The target is a DUF1878 family protein from Bacillaceae.

Target sequence: MDINEVMKRMNKLEYHQKLLLKVIENRNLEFFKLIVEKSLTEREVKDFFRLCEELSMELEEQKAEGFVYFHPLYNKFKYGLHKNLEPKEVVQACLAQGLFSSLMSEFVKYP

Starting binder sequence: EEDRLRRRFLRRFRRQLRRFLRLARALPRGGGGDFDRFVQRFERFLYDDDPDLPEVKLSVFEDFYEFFLRLL

The predicted pose of the binder on its target:
């Protein structure tokens, strides 16, 4: 096996241990639990946060324009998610951990 | 230059193992006795200073780490 691949696997383990140490202190960190369970890397989580930040900005703009239905944003969310993440599961985990609450409160309304 | 990467791996691996042991000590006391003996056996293997086997050390640690996570 390539030593560079070994180092990448070590990076992921270090990240997961950091998250689990936090979860031991606060059992409500459902999103961090999900990340470890689904084996996402730190980079993949940053990509998810970037997606949610962009969608949160779009949501606020659309609300300011008088929109009340956000299904197209939810579609962007679903199709932008990492392959290992299920949309409904992610929405619930984010709500439980207090991440992107405005955005996820809208997304929880869609099937 | 592979030697430099192997030494870097060993430093990080030992640091990671120390953090893992800290995580393991944070567990509720419950089934801890058998687990502690298991960790002690693996610790001797994992701390062996053979820089030529980083893939084996990591793979063994990953298997043990995954087993440990299921106990949380």
């Amino acid at each position: 096996m390539d030593i560079n691949e070994v180092m990448k696997r070590m990076n992921k383990l270090e990240y997961h241990q950091k998250l689990l140490l936090k979860v031991i202190e606060n059992r409500n960190l459902e999103f961090f639990k999900l990340i470890v369970e689904k084996s996402l890397t730190e980079r993949e989580v940053k990509d998810f946060f970037r997606l949610c930040e962009e969608l949160s900005m779009e949501l606020e703009e659309q609300k300011a324009e008088g929109f009340v239905y956000f299904h197209p944003l939810y579609n962007k969310f679903k199709y932008g998610l990492h392959k290992n993440l299920e949309p409904k599961e992610v929405v619930q985990a984010c709500l439980a951990q207090g991440l992107f609450s405005s955005l996820m409160s809208e997304f929880v309304k869609y099937p | 230059e592979e030697d430099r990467l192997r030494r870097r791996f060993l430093r990080r691996f030992r640091r990671q193992l120390r953090r893992f042991l800290r995580l393991a000590r944070a567990l509720p006391r419950g089934g801890g006795g058998d687990f502690d003996r298991f960790v002690q056996r693996f610790e001797r293997f994992l701390y062996d200073d053979d820089p030529d086997l980083p893939e084996v050390k990591l793979s063994v640690f990953e298997d043990f780490y995954e087993f440990f996570l299921r106990l949380l």

All structures and binding outcomes here are computed predictions, not measurements.

Trial 1 makes the binder edits L5V/P54Q. L5 rests against target I3, and P54 grazes target I3 and V6. Is this variant predicted to bind less well than the template, the best design so far?

Result: Yes, weaker binding is predicted. No reliable complex emerges, and either edit could be responsible.

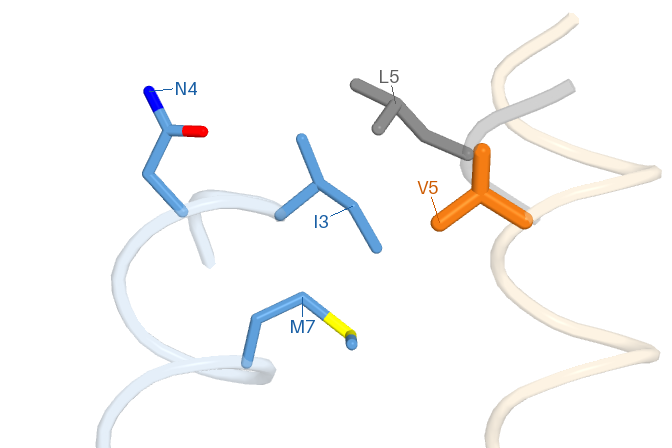
L5V near target I3, N4 and M7, with the old side chain gray, the new one orange and target residues blue. These views use one predicted model apiece and draw its polar contacts as dashes; the description keeps to bonds found in a majority of the models.

Trial 2 is R12H/Q16N/R22K/E62A. R12 hydrogen-bonds to target N11 and pairs with E14, Q16 lies against target M10, E14 and Q17, R22 has no steady partner, and E62 pairs with target R9. Is this a stronger or a weaker candidate?

Result: Weaker, the prediction suggests, with no dependable placement. Giving up the salt bridges is a plausible cause.

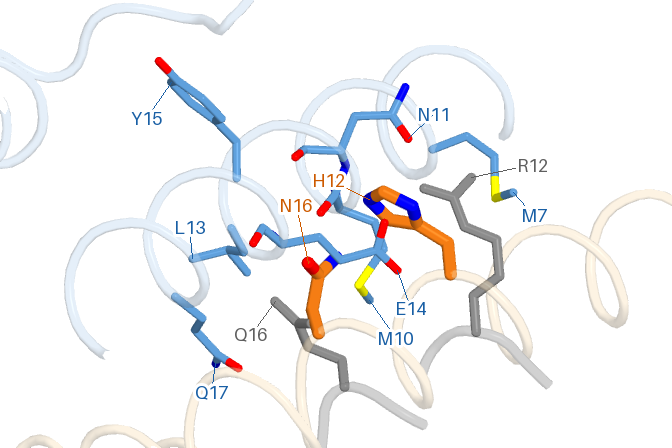
Q16N and R12H, laid onto the earlier pose, near target M10, N11, E14 and Q17.

Trial 3 is R8W/R12Y/Q16L/Y65Q. R8 touches target M7, R12 and Q16 share target M10 and E14, and Y65 covers target L13, Q17 and L20. Better binder, worse, or equivalent?

Result: A worse binder, as modelled. Its position is uncertain, so the contacts cannot explain the loss.

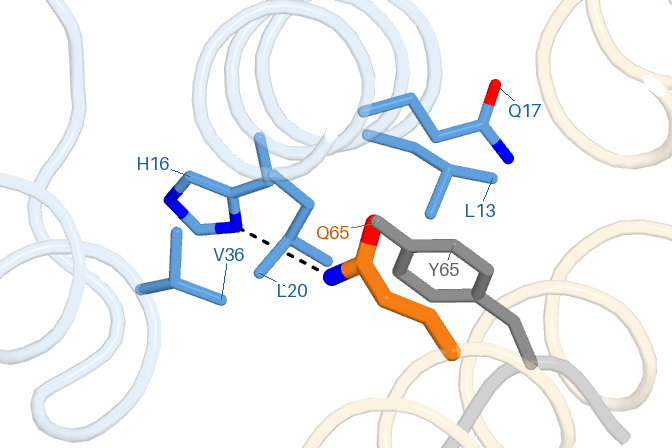
Y65Q near target L13, H16, Q17 and L20.

Trial 4 is Q16I/F61M. Q16 sits against target M10, E14 and Q17, and F61 against target L13. How does recognition change?

Result: Predicted recognition improves, and this becomes the template. I16 packs against target M10 and E14, with a backbone hydrogen bond to Q17, while M61 still meets target L13. Binder R15 gains a salt bridge to target E14. Isoleucine may suit this partly greasy patch, and flexible methionine may fit more easily, but their effects are not separated.

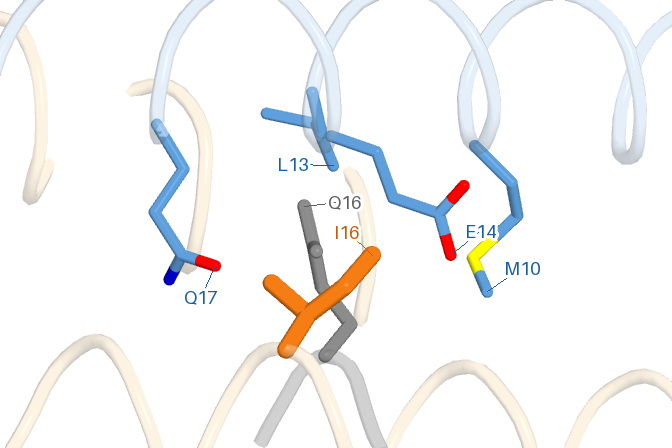
Q16I near target M10, L13, E14 and Q17.

Trial 5 is E55R, at a glutamate touching target M1. Is predicted affinity likely to rise or fall?

Result: It is predicted to fall sharply, and no convincing complex forms. The new positive charge may be repelled by nearby target R9.

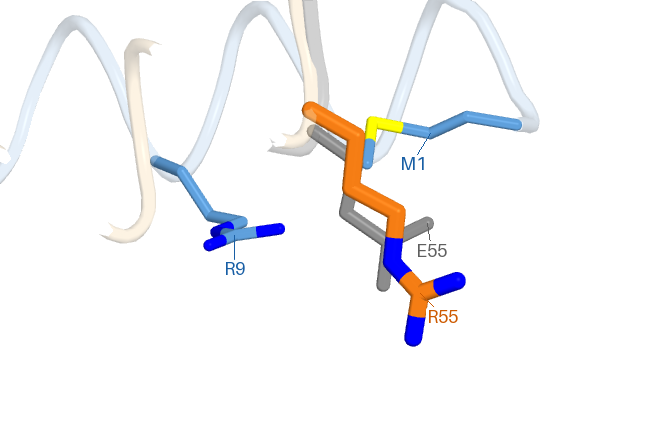
E55R near target M1 and R9.

Trial 6 is S59D, at a serine hydrogen-bonded to target R9. Is weaker binding expected?

Result: No, comparable binding is expected, and the template stays. D59 forms a salt bridge with target R9, perhaps adding little because binder E62 already pairs with that arginine.

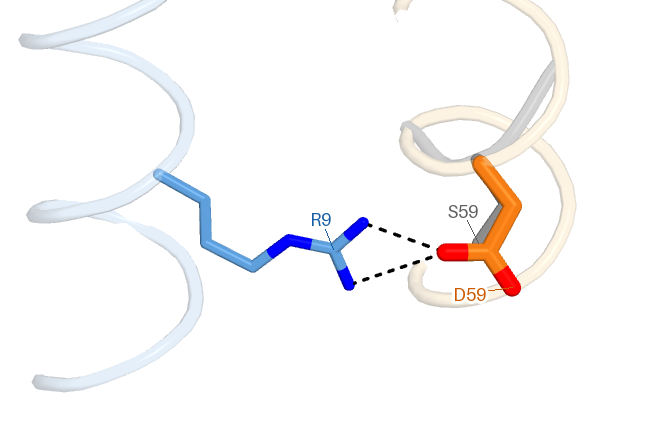
S59D beside target R9.

Trial 7 is E66Q, at a glutamate with no lasting target contact. Stronger candidate or weaker?

Result: Much stronger in the prediction, and this becomes the template. Q66 hydrogen-bonds to the backbone of target V36 and lies against E37. An amide can donate a hydrogen bond where a carboxylate cannot, and the edit probably also relieves repulsion from target E37.

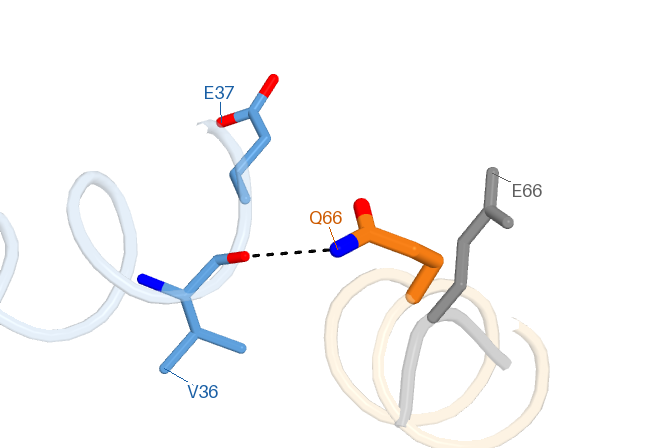
E66Q beside target V36 and E37.

Trial 8 is F13Y, at a ring packed against target M10. Better, worse, or equivalent?

Result: Far worse, as computed. Y13 only brushes target M10, and binder I16 loses its contact with target L13. The added hydroxyl may be hard to accommodate in this nonpolar spot.

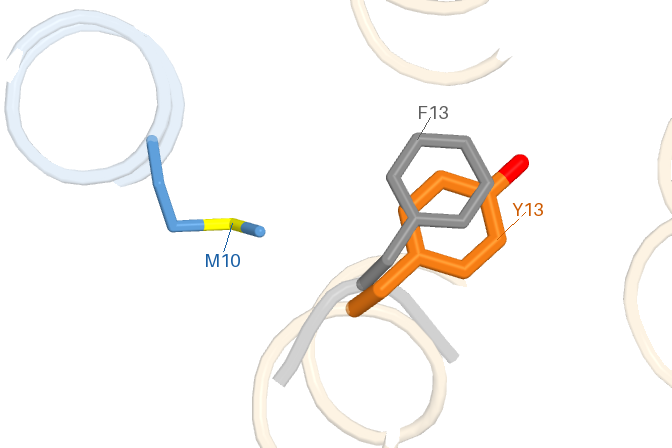
F13Y beside target M10.

Trial 9 is Y65V. The tyrosine lies across target L13, H16, Q17 and L20, hydrogen-bonding to Q17 and the L13 backbone. What happens to recognition?

Result: Predicted recognition worsens. V65 only skims the target and makes none of those hydrogen bonds, which probably costs it in this template.

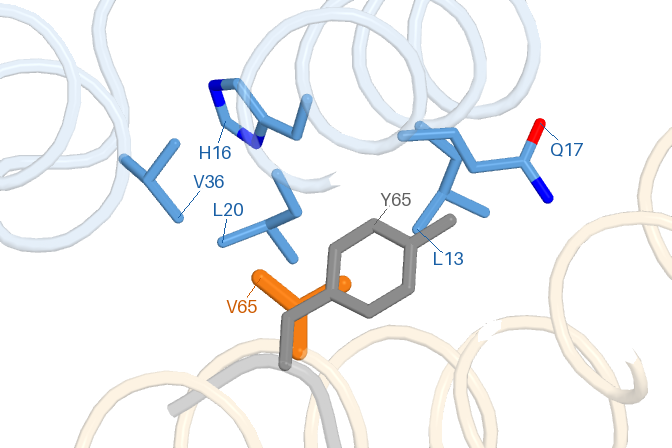
Y65V near target L13, H16, Q17, L20 and V36.

Trial 10 is I16M/P28Y/L58E/Q66E. I16 contacts target M10, L13, E14 and Q17, P28 grazes target R27, L58 nestles against target V6, R9 and M10, and Q66 bonds to target V36. Is the variant expected to gain or lose affinity?

Result: A large loss is predicted, with no trustworthy pose. Q66E reverses the edit from trial 7, and L58E puts charge into a largely hydrophobic contact. Both may contribute.

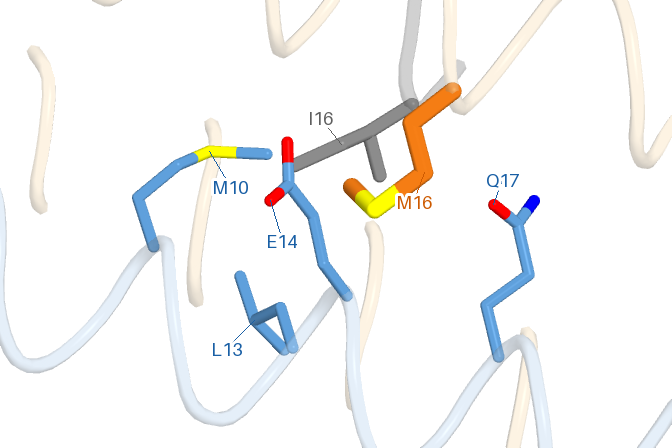
I16M near target M10, L13, E14 and Q17.

Trial 11 is E55F/L69V. E55 touches target M1, and L69 touches target L20, K33, V36 and E37. Is this variant predicted to bind less well than the template?

Result: Yes, much weaker binding is predicted. F55 moves onto target E5 and V6, while V69 keeps the leucine's partners. Losing an acid near target R9 may matter, but the contacts do not settle it.

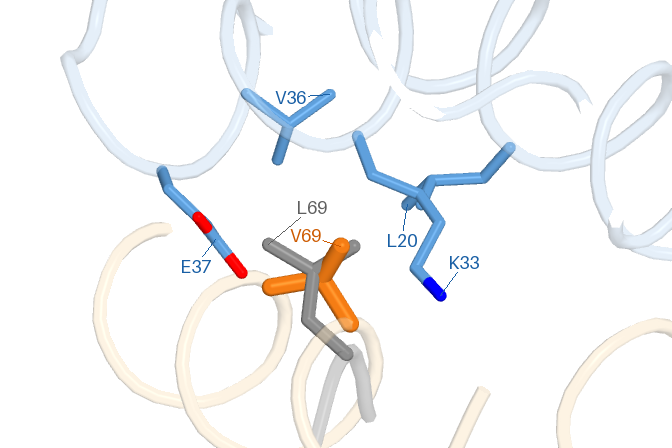
L69V near target L20, K33, V36 and E37.

Trial 12 is F20L, at a binder ring that just reaches target Q17. Is the candidate stronger or weaker?

Result: Weaker, by prediction. Leucine touches target Q17 just as lightly, but binder Y65 loses its hydrogen bond to that residue and binder A26 leaves target I24. The cost therefore seems indirect.

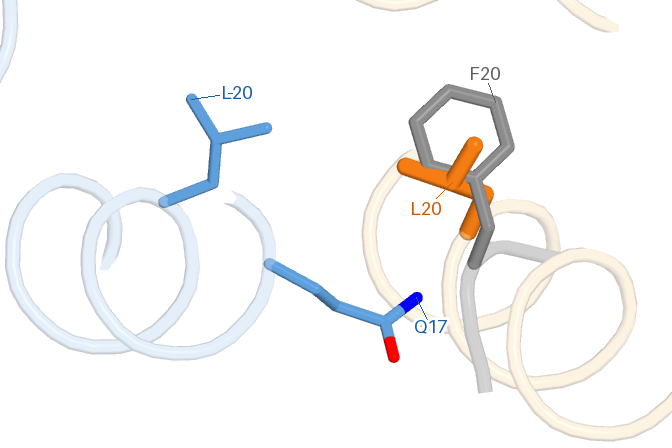
F20L near target Q17 and L20.

Trial 13 is F20I/L27V. Binder F20 and L27 lightly touch target Q17 and R27, respectively. Better, worse, or equivalent?

Result: Far worse, as modelled. I20 packs against target Q17 and V27 against target I24, yet the same Y65 and A26 contacts disappear. New contacts evidently need not mean a better fit.

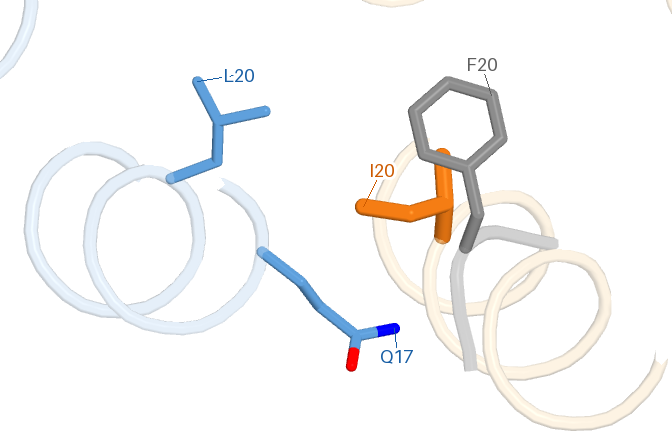
F20I near target Q17 and L20.

Trial 14 is F20L/A26L/G31R/Y65V. F20 grazes target Q17, A26 touches target I24, G31 has no steady partner, and Y65 spans target L13 to L20. How does recognition respond?

Result: Predicted recognition improves, giving a new template. Binder L20 now packs against target Q17 and L26 against target I24. V65 makes only slight contact and R31 nothing steady, while binder E55 gains a salt bridge to target R9.

F20L and Y65V each lost ground alone. Together they may let the helices settle differently, or the larger L26 may compensate. No variant isolates the cause.

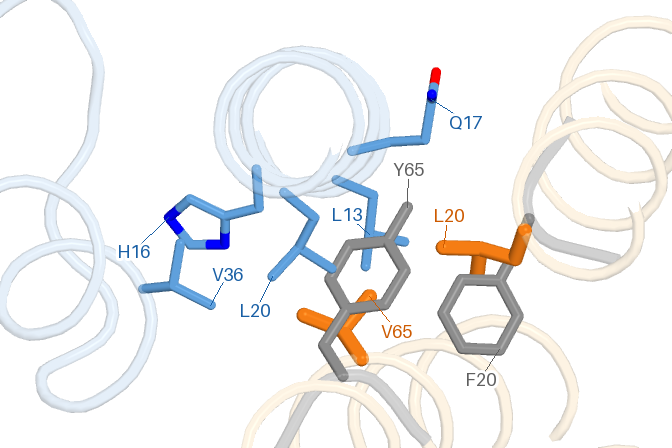
Y65V and F20L near target L13, H16, Q17, L20 and V36.

Trial 15 is L20I/L23T/E55K/E62H. Binder L20 meets target Q17, L23 covers target L20, L21 and I24, and both glutamates pair with target R9. Is computed affinity likely to grow or shrink?

Result: It is expected to shrink greatly, and the binder finds no reliable position. Removing the acids around target R9 and shortening a hydrophobic contact are both plausible reasons.

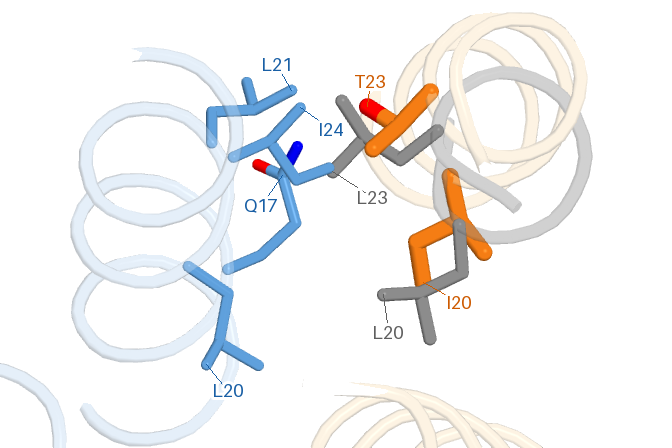
L23T and L20I near target Q17, L20, L21 and I24.

Trial 16 is L5Q, at a leucine resting on target I3. Is binding expected to weaken?

Result: No, similar binding is expected, and the template stays. Q5 still touches target I3, suggesting that this edge tolerates a polar side chain.

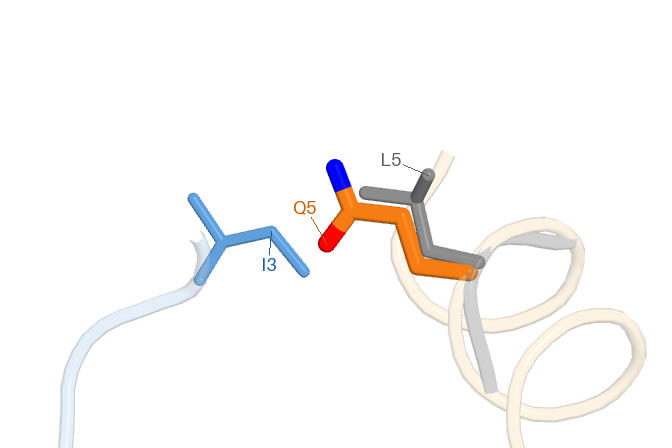
L5Q beside target I3.

Trial 17 is L23F/E62A/V65F/L69F. L23 covers target L20, L21 and I24, E62 pairs with target R9, V65 skims the surface around target H16, and L69 meets target K33, V36 and E37. Stronger or weaker?

Result: Much weaker, the prediction says, with no credible pose. The rings may crowd the interface, though the missing salt bridge could also be responsible.

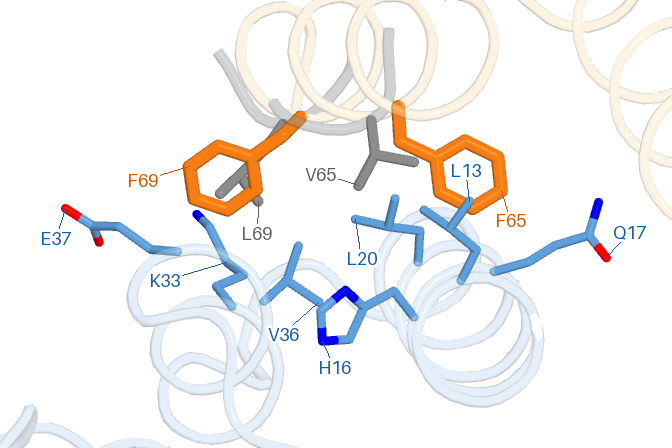
L69F and V65F near target L13, H16, L20, K33, V36 and E37.

Trial 18 is S59D/L69V. S59 hydrogen-bonds to target R9, and L69 lies against target K33, V36 and E37. Better, worse, or equivalent?

Result: A worse binder, as computed. D59 pairs with target R9, but binder E55 loses that pairing. V69 keeps its contacts and adds target L20. S59D was neutral on an earlier template, which casts suspicion on the shorter valine, although the acids may now compete.

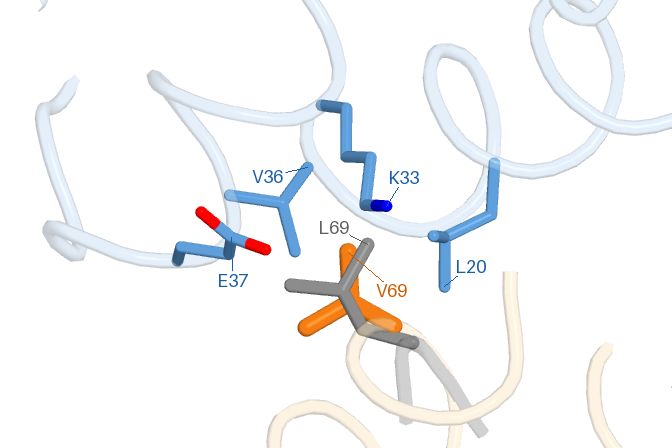
L69V near target L20, K33, V36 and E37.

The best design comes from trial 14. It carries Q16I/F20L/A26L/G31R/F61M/Y65V/E66Q and is predicted to bind far better than the start, with a confidently modelled interface.

Final binder sequence: EEDRLRRRFLRRFRRILRRLLRLARLLPRGRGGDFDRFVQRFERFLYDDDPDLPEVKLSVMEDFVQFFLRLL

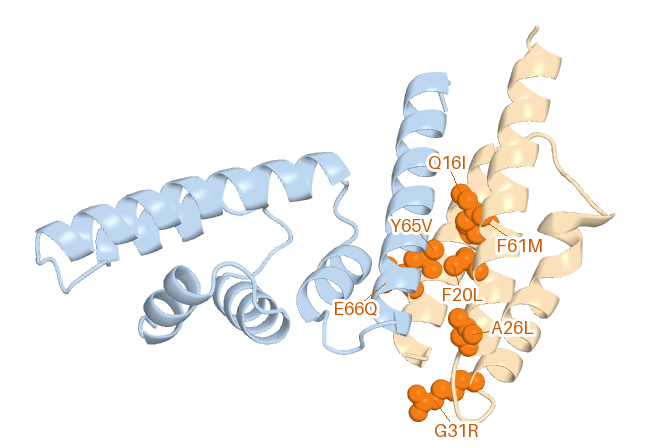
The final complex, with the target pale blue, the binder pale orange and the changed side chains as orange spheres.

What does this target want? The predictions favor hydrophobic side chains along its helical face. Binder F9 and L58 cover target V6 and M10, I16 and M61 meet target L13, and L23, L26, F68 and L72 gather around target I24. Binder L69 lies against target V36, and both variants with valine there fared worse, though each carried another edit.

Around this strip, they favor matched polar groups: binder E55, S59 and E62 around target R9, and binder R12 by target N11 and E14. The clearest single gain is a neutral amide at binder position 66, beside target V36 and E37.

They disfavor a positive charge at binder position 55, an acid at 66 and tyrosine at 13. Binder positions 20 and 65 are best judged together with their surroundings, since smaller side chains there were favored only within a combined change.